Editing a minibinder against a DUF538 family protein

Target, a DUF538 family protein from Euphyllophyta: MAEKEGAIVKKGHEEGLKMALSLLEEYQLPAGLLPLADVIEVGFVKTTGYMWILQTKKVEHNFKMISKLVSYGAEITGYVEKNRIKKLKGVKAKELMLWPPVGDISVDNPPTGKIHFKSLAGITKTFPVEAFAAGQSFFCLKGRRMTAKD

Starting design, a 75-residue minibinder: QEEENLNVDWEEVEDLEESLKYLKLFFAFDAKELVKAIKNGASPEKIREIIREMRAARYNIPRAKEYIAKKKAAQ

Co-folded model of the target and the binder:
């Protein structure tokens, strides 16, 4: 509750998704990092970097380039800064029939082409940043995103 | 080899027992993957990646156990 003070809040899928994508771009994170489906709201506190995302239900997304299944919960929170999301909650990556929570995502600066996912158990998995580009899930594929309701 | 890459904020870990279980399973899995990678002539980079992951698990398994014991003693 106190963490949300001073937040900019966008409600609804279109406005919420637009804000989430804008935050990823502003903080130099891959545009496809958060493949949200049915967003209820997104909030962001610029002074602290606190972000929350509410969506109607859990989304499981397969990042095809790296064959990794990642779960995005109905509530996602974290602290966004340049090239990084800290204290991430609501995201889990499937490993060995388990769903270890992801606690930290970072992109190297200066760039190396790599992105790092650190689980709350302390294991870091490193992937090519291209696996999370916007076009990897639904962006720009023959207007799939723009024609979802058409 | 940086200490930052291995450290865990144990107070932020929601399910310590599940995390310890994951660390143990992951280490065992990666040990088998390392043997396969060597036999199959995997790149040095791939082999280093597996070793790095195993080192992180080895580092954090005893620390997870210590933190779990500490929390139980405080109860």
């Amino acid at each position: 509750m106190a963490e949300k003070e001073g937040a900019i809040v966008k409600k609804g899928h279109e406005e919420g998704l637009k804000m989430a994508l804008s935050l990823l771009e502003e903080y130099q994170l891959p545009a496809g990092l958060l493949p949200l489906a049915d967003v209820i709201e997104v909030g962001f506190v610029k002074t602290t970097g606190y972000m929350w995302i509410l969506q109607t239900k859990k989304v499981e997304h397969n990042f095809k380039m790296i064959s990794k299944l990642v779960s995005y919960g109905a509530e996602i929170t974290g602290y966004v800064e340049k090239n990084r999301i800290k204290k991430l909650k609501g995201v889990k990556a499937k490993e060995l029939m388990l769903w270890p929570p992801v606690g930290d995502i970072s992109v190297d600066n200066p760039p190396t082409g790599k992105i790092h996912f650190k689980s709350l158990a302390g294991i870091t998995k490193t992937f090519p940043v291209e696996a999370f580009a916007a076009g990897q899930s639904f962006f720009c594929l023959k207007g799939r995103r723009m024609t979802a309701k058409d | 080899q940086e200490e930052e890459n291995l450290n865990v904020d144990w107070e932020e870990v929601e399910d310590l027992e599940e995390s310890l279980k994951y660390l143990k399973l992951f280490f065992a899995f990666d040990a088998k993957e390392l043997v396969k990678a060597i036999k199959n002539g995997a790149s040095p980079e791939k082999i280093r990646e597996i070793i790095r992951e195993m080192r992180a698990a080895r580092y954090n398994i005893p620390r997870a156990k210590e933190y779990i014991a500490k929390k139980k003693a405080a109860q």

The site combines strand residues of the target (Lys118 and Gly122 through Lys125) with loop residues (Lys89, Glu95, Leu96, Leu98, Pro100, Leu120 and Ala121). It offers a largely nonpolar surface, some exposed backbone and several charged side chains. All structures here are computed, and each effect comes from comparing predicted interfaces, with nothing measured.

In the starting design, the binder's N-terminal loop runs past target Lys118, Leu120 and Ala121, with its Glu12 forming a salt bridge to target Lys89. Helix 1 sets Tyr22, Leu23, Phe26 and Phe29 against the nonpolar surface. From helix 2, Glu45 and Glu53 pair with target Lys114 and Lys125. Each variant is made from, and compared with, the best design so far, called the template. All edits are to the binder.

The first variant combines E53Q and A56G in helix 2, and it is a far poorer predicted binder. In the template, Glu53 lies against target Lys125 and forms a salt bridge with it, while Ala56 grazes target Gly122 and Ile123. The variant cannot be placed on the target with confidence, so its contacts are unknown. Glutamine removes a charge and glycine tends to loosen a helix, but this pair alone cannot show which matters. Neither edit is kept.

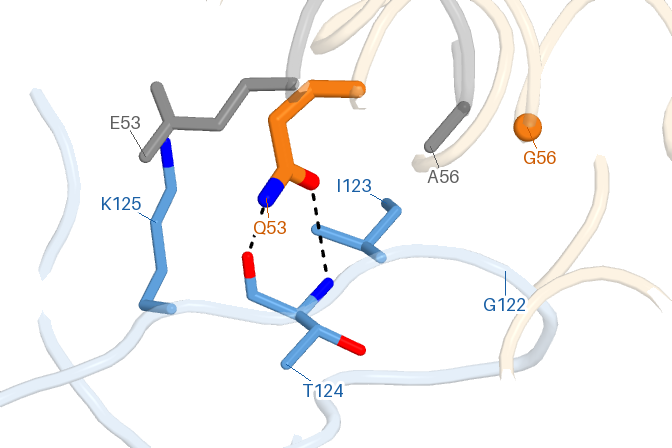
E53Q and A56G near target Gly122 through Lys125, with old side chains in gray, new ones in orange and target residues in blue. Dashes in these pictures mark polar contacts in a single prediction; the text counts only contacts that most of the models share.

L25F, in helix 1, is predicted to weaken binding. Leu25 makes only glancing contact with target Leu96 and Leu98, and with phenylalanine there the complex has no reliable arrangement. A rigid ring may fit this edge of the interface less well than leucine does. Leu25 stays.

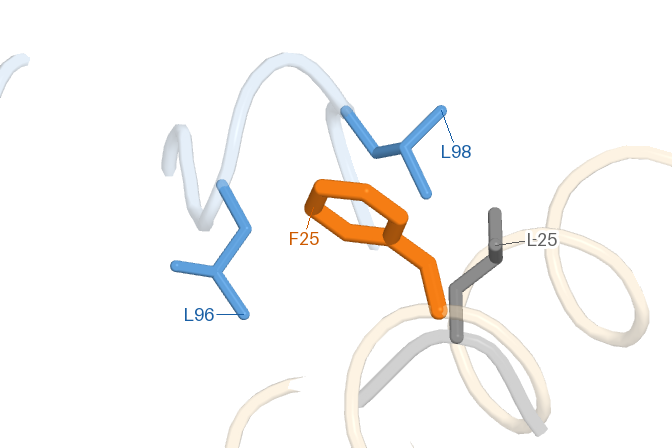
L25F beside target Leu96 and Leu98.

The helix 1 edit S19T is computed to be favorable. Ser19 only brushes target Ala121, whereas Thr19 rests against it. Threonine keeps the hydroxyl and adds a methyl group, which plausibly fills a small gap next to the alanine's own methyl. This variant becomes the template.

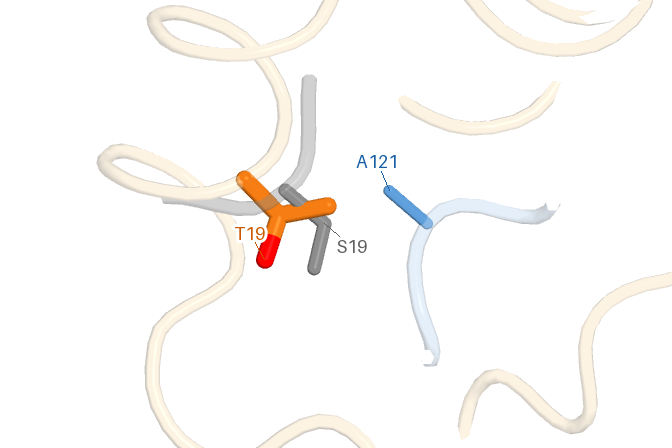
S19T next to target Ala121.

E53Q, now on its own, leaves predicted binding about the same. Gln53 gives up the salt bridge to target Lys125 but still lies along that side chain, and it gains a hydrogen bond to the backbone of target Thr124. Elsewhere, binder Glu18 comes against target Leu98. The gains and the loss appear to cancel, and the template is unchanged. The result also casts suspicion on A56G in the first variant, although that edit is not tested alone and the template differs.

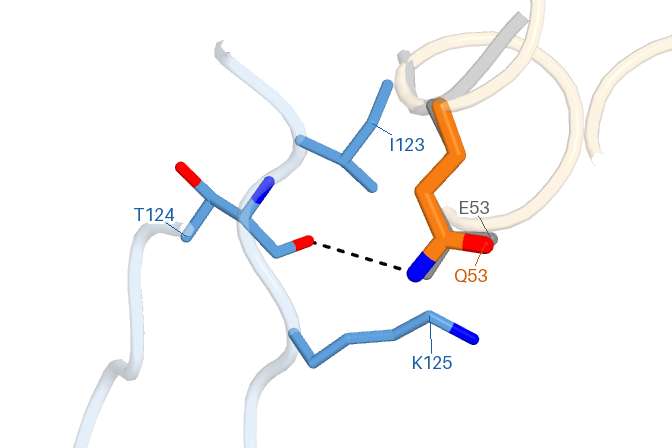
E53Q with target Ile123, Thr124 and Lys125.

With L23M, in helix 1, predicted binding diminishes sharply. Leu23 sits against target Ala121 and Ile123, in the middle of the nonpolar surface, and the methionine variant yields no trustworthy placement. Both side chains are hydrophobic, so the likely difference is shape: compact, branched leucine may fill this space in a way that a longer, more flexible chain cannot. Leu23 is retained.

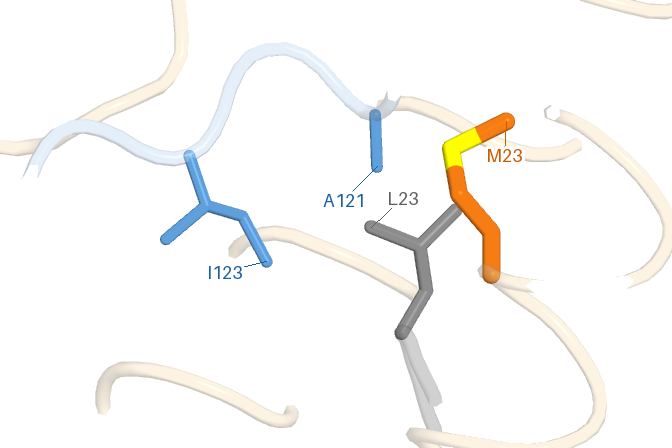
L23M at target Ala121 and Ile123.

L25Y gives a poorer predicted binder. Tyr25 skims target Leu96 and Leu98 just as leucine does, so the larger ring adds no packing, and the backbone hydrogen bond from binder Asn7 to target Lys118 disappears. The local contacts do not explain that distant loss. Taken with L25F, the result suggests that an aromatic ring does not suit this position. The edit is dropped.

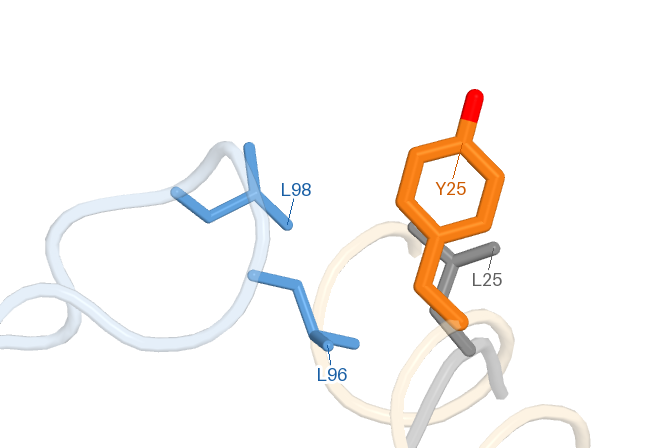
L25Y beside target Leu96 and Leu98.

Together, N7E in the N-terminal loop and D30N in helix 1 are predicted to strengthen binding. Glu7 keeps the backbone hydrogen bond that Asn7 makes to target Lys118, and residue 30 has no persistent contact with the target in either form. Binder Phe26 gains contact with target Glu95. A negative charge may be welcome near the lysine, but the contacts give no clear cause, and neither edit can be credited alone. Both enter the template.

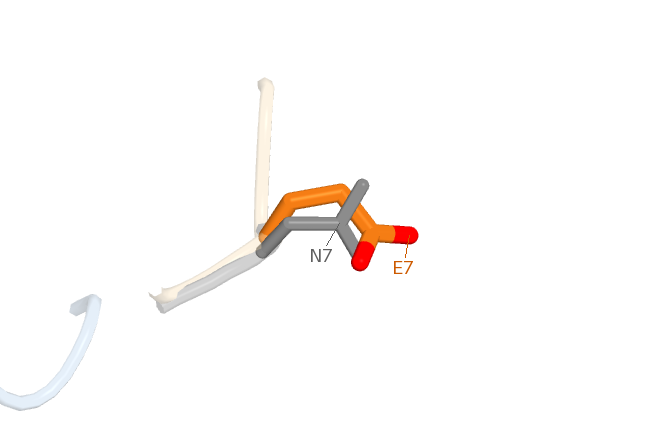
N7E, with no target residue close enough to be drawn.

R52M, in helix 2, is computed to be roughly neutral. Neither arginine nor methionine holds a lasting contact with the target here, which probably explains why exchanging a positive charge for a nonpolar chain matters so little. The template keeps Arg52.

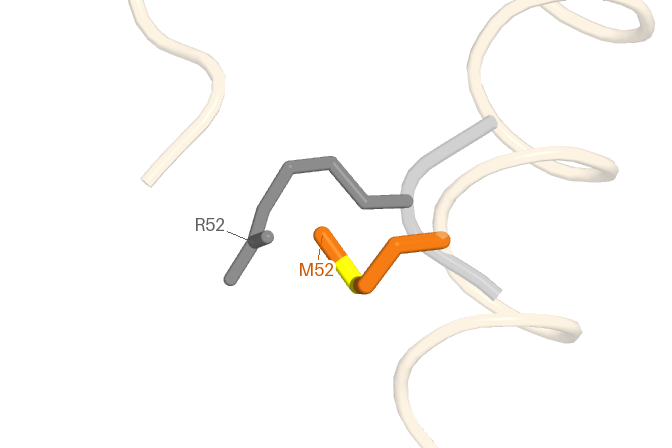
R52M, with no target residue near enough to be shown.

The loop edit E7Y is computed to be unfavorable. The hydrogen bond to target Lys118 survives, as it can when a bond uses the binder's main chain. However, binder Val8 loses contact with target Leu120, and binder Asn60 loses the hydrogen bond it makes in the template to the backbone of target Ala121. Replacing the acid with a bulky ring may alter how the loop lies. Glu7 stays.

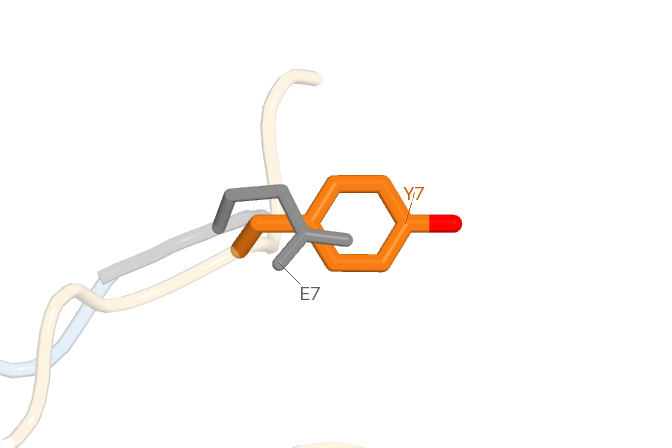
E7Y, with no target residue within drawing range.

A57I, in helix 2, makes a much poorer predicted binder. Ala57 lightly touches target Ile123, and with isoleucine the binder finds no dependable position on the target. A light contact need not mean spare room: the likely reading is that helix 2 passes too close here for a larger side chain. The edit is discarded.

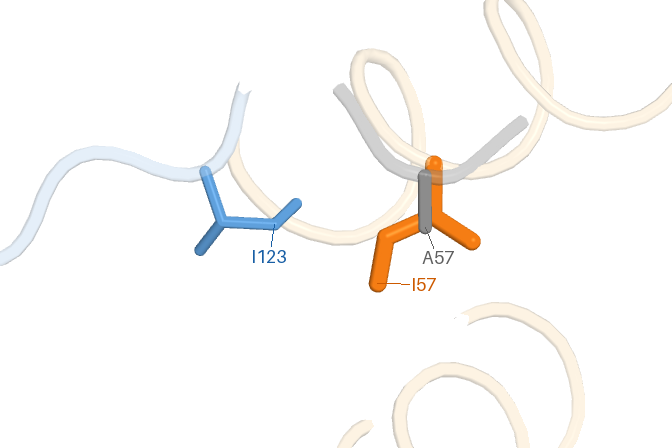
A57I near target Ile123, with the variant laid onto the earlier design's pose.

E53Q, made on the template that now carries N7E and D30N, is predicted to boost binding. The salt bridge to target Lys125 again gives way to a hydrogen bond with the backbone of target Thr124. The glutamine amide can donate a hydrogen bond to a backbone carbonyl, which a charged glutamate cannot, and an exposed salt bridge is often worth little. Since the same exchange is neutral on the earlier template, its value seems to depend on the rest of the design. Gln53 is carried forward.

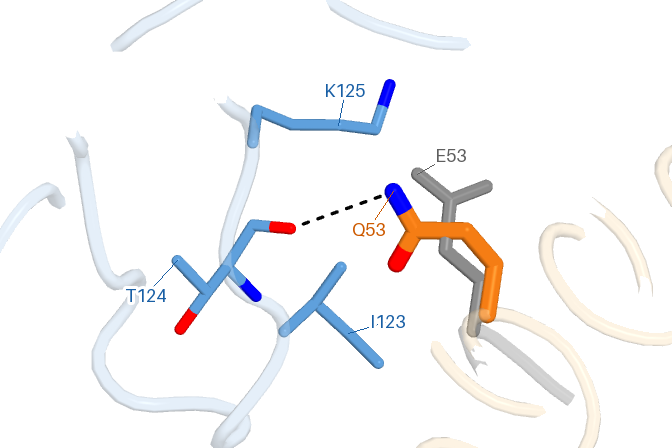
E53Q alongside target Ile123, Thr124 and Lys125.

V8G, in the N-terminal loop, gives a better predicted binder. Val8 lies against target Leu120 and Ala121, whereas Gly8 only grazes these and Gly122. Its neighbors take over: binder Asp9 forms a main-chain hydrogen bond with the backbone of target Leu120, Trp10 settles on target Ala121, and Glu12 meets target Leu120. Binder Phe26 loses contact with target Lys125. Glycine allows backbone angles that other residues resist, and it probably lets the loop lie closer to the target. This variant is the new template.

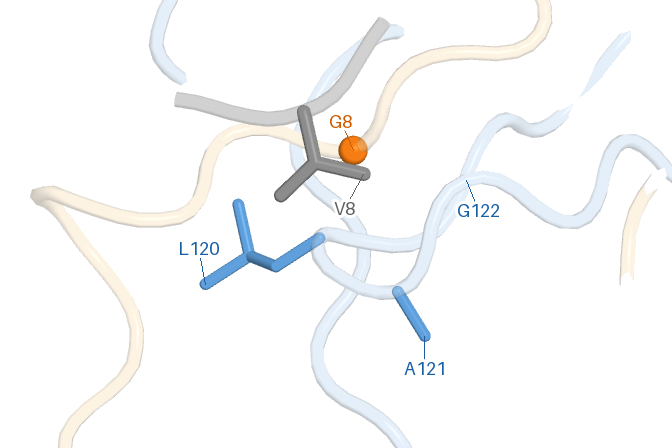
V8G by target Leu120, Ala121 and Gly122.

The loop pair G8A and D9E is predicted to weaken binding greatly. Ala8 makes no regular contact with the target. Glu9 loses the main-chain pairing with target Leu120, instead lying against that residue and hydrogen bonding to the backbone of target Ala121. The binder shifts: its Trp10 moves from target Ala121 to Leu120, its Glu12 leans on target Lys89, and its Glu18 reaches the backbone of target Trp99. Meanwhile the backbone hydrogen bonds from binder Asn5 and Glu7 to target Lys118 are lost. The loop seems to slip out of register, though either edit could be responsible. Gly8 and Asp9 remain.

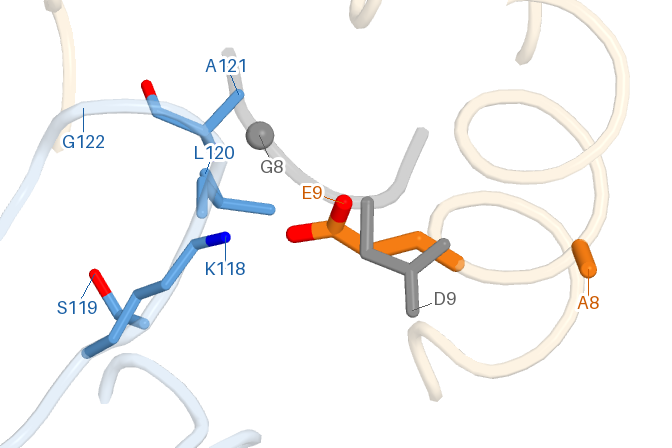
G8A and D9E along target Lys118 through Gly122.

Y22R, in helix 1, is computed to be strongly unfavorable. Tyr22 hydrogen bonds to target Glu95 and lies against Glu95, Leu98, Pro100, Ala121 and Ile123, while the arginine variant has no credible docked arrangement. Arginine could in principle pair with the glutamate, but it would probably bring a charge into nonpolar surroundings and fail to replace the ring's broad packing. Tyr22 is kept.

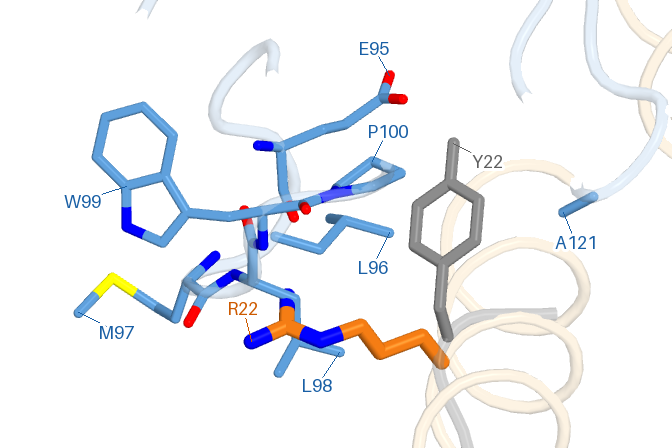
Y22R near target Glu95, Leu98, Pro100 and Ala121, with the variant laid onto the earlier design's pose.

Predicted binding is greatly diminished by A57E in helix 2. Glu57 presses against target Ile123, which alanine only brushes, and binder Gln53 and Asn60 gain contact with target Lys125 and Ala121, respectively. Helix 1 loses ground, however: Thr19 leaves target Ala121, and Tyr22 loses both its hydrogen bond and its packing with target Glu95. As with isoleucine, the extra bulk probably disturbs the seating of the helices, here with the added cost of a charge beside a nonpolar residue. Ala57 stays.

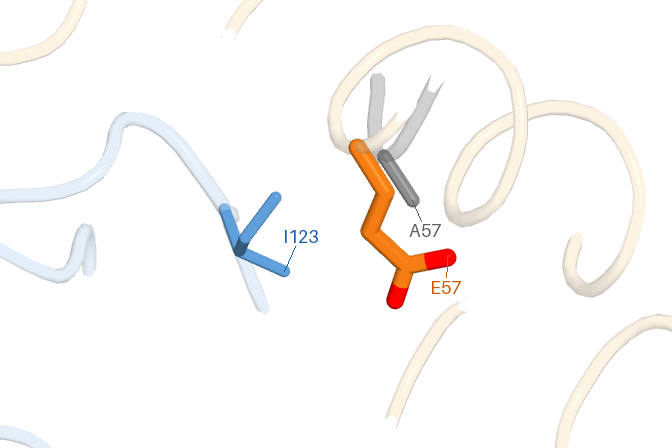
A57E against target Ile123.

E7I, in the loop, is a poorer predicted binder. The backbone hydrogen bond to target Lys118 persists, and the contacts do not account for the decline. Isoleucine and tyrosine both replace an acid with a less polar group, so the loop may prefer a charged, well-solvated residue here. The template is unchanged.

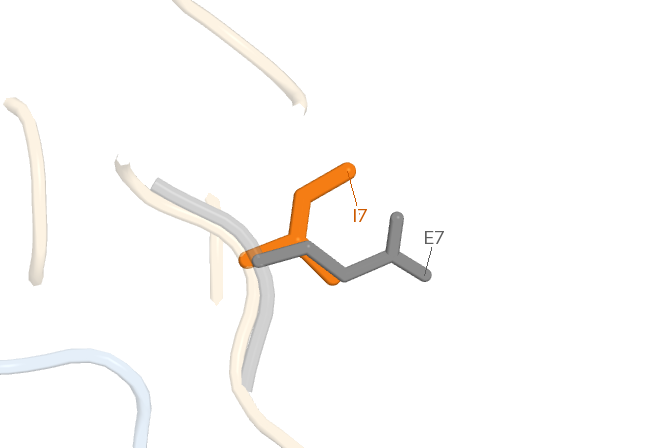
E7I, with no target residue close enough to appear.

N60S, in helix 2, is predicted to weaken binding by a wide margin. Asn60 hydrogen bonds to the backbone of target Ala121, which the shorter serine only just reaches, without bonding. The binder shifts, bringing its Trp10 to target Leu120, Glu18 to the backbone of target Trp99, and Tyr22 to target Leu96. Its loop loses the backbone hydrogen bonds from Asn5 and Glu7 to target Lys118 and from Asp9 to target Leu120. Asn60 thus appears to help hold the whole binder in register, and it is retained.

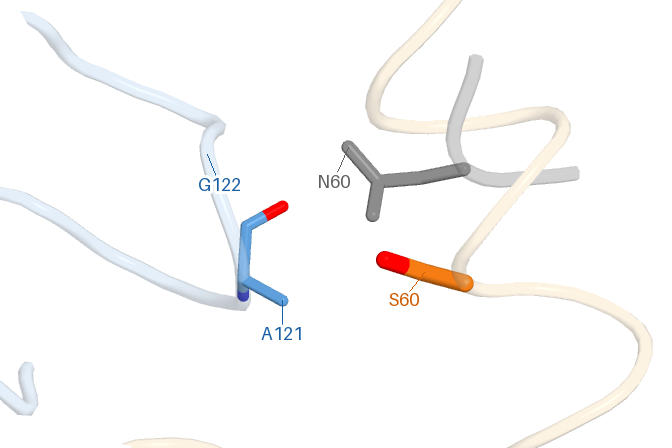
N60S near target Ala121 and Gly122.

The best design overall carries N7E, V8G, S19T, D30N and E53Q. It is a far better predicted binder than the starting design, and its interface is modelled with confidence.

Final design: QEEENLEGDWEEVEDLEETLKYLKLFFAFNAKELVKAIKNGASPEKIREIIRQMRAARYNIPRAKEYIAKKKAAQ

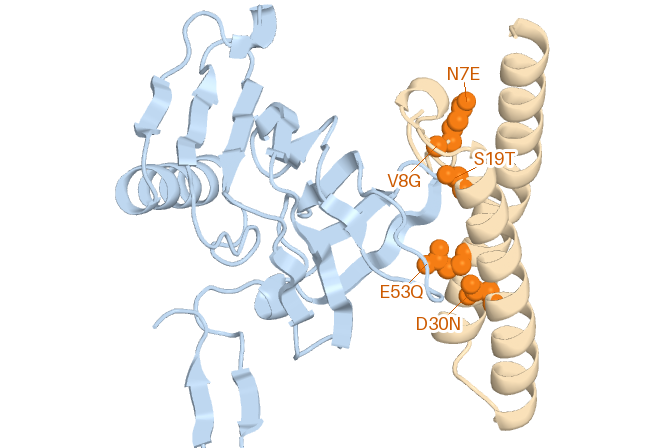
The whole final complex, with the target in pale blue, the binder in pale orange and the side chains that differ from the start as orange spheres.

For this target, the predictions favor a closely fitted hydrophobic center on the binder's helix 1. Position 22 wants a ring such as tyrosine that covers target Leu98, Pro100, Ala121 and Ile123 while hydrogen bonding to Glu95. Leucine suits position 23, and threonine fits against target Ala121 at position 19. Binder Phe26 and Phe29, which are not varied, extend the contact over target Leu96.

Around that center, the predictions favor hydrogen bonds involving backbone. The binder's loop does best with glutamate at 7 and glycine at 8, in a design where the main chain of residues 5 and 7 meets target Lys118, that of Asp9 pairs with target Leu120, and Glu12 keeps its salt bridge to target Lys89. On helix 2, asparagine at 60 reaches the backbone of target Ala121, and glutamine at 53, whose benefit depends on context, reaches that of Thr124. Arg52 also bonds to the Thr124 backbone in the final model, although replacing it earlier makes little difference.

The predictions disfavor side chains larger than alanine at binder position 57, arginine at 22, methionine at 23, serine at 60, aromatic rings at 25, and tyrosine or isoleucine at 7. They also disfavor the paired edits G8A with D9E and E53Q with A56G. Where the binder touches this target only lightly, a methyl group can help, as at position 19, but the bulkier replacements at 25 and 57 are all predicted to weaken binding.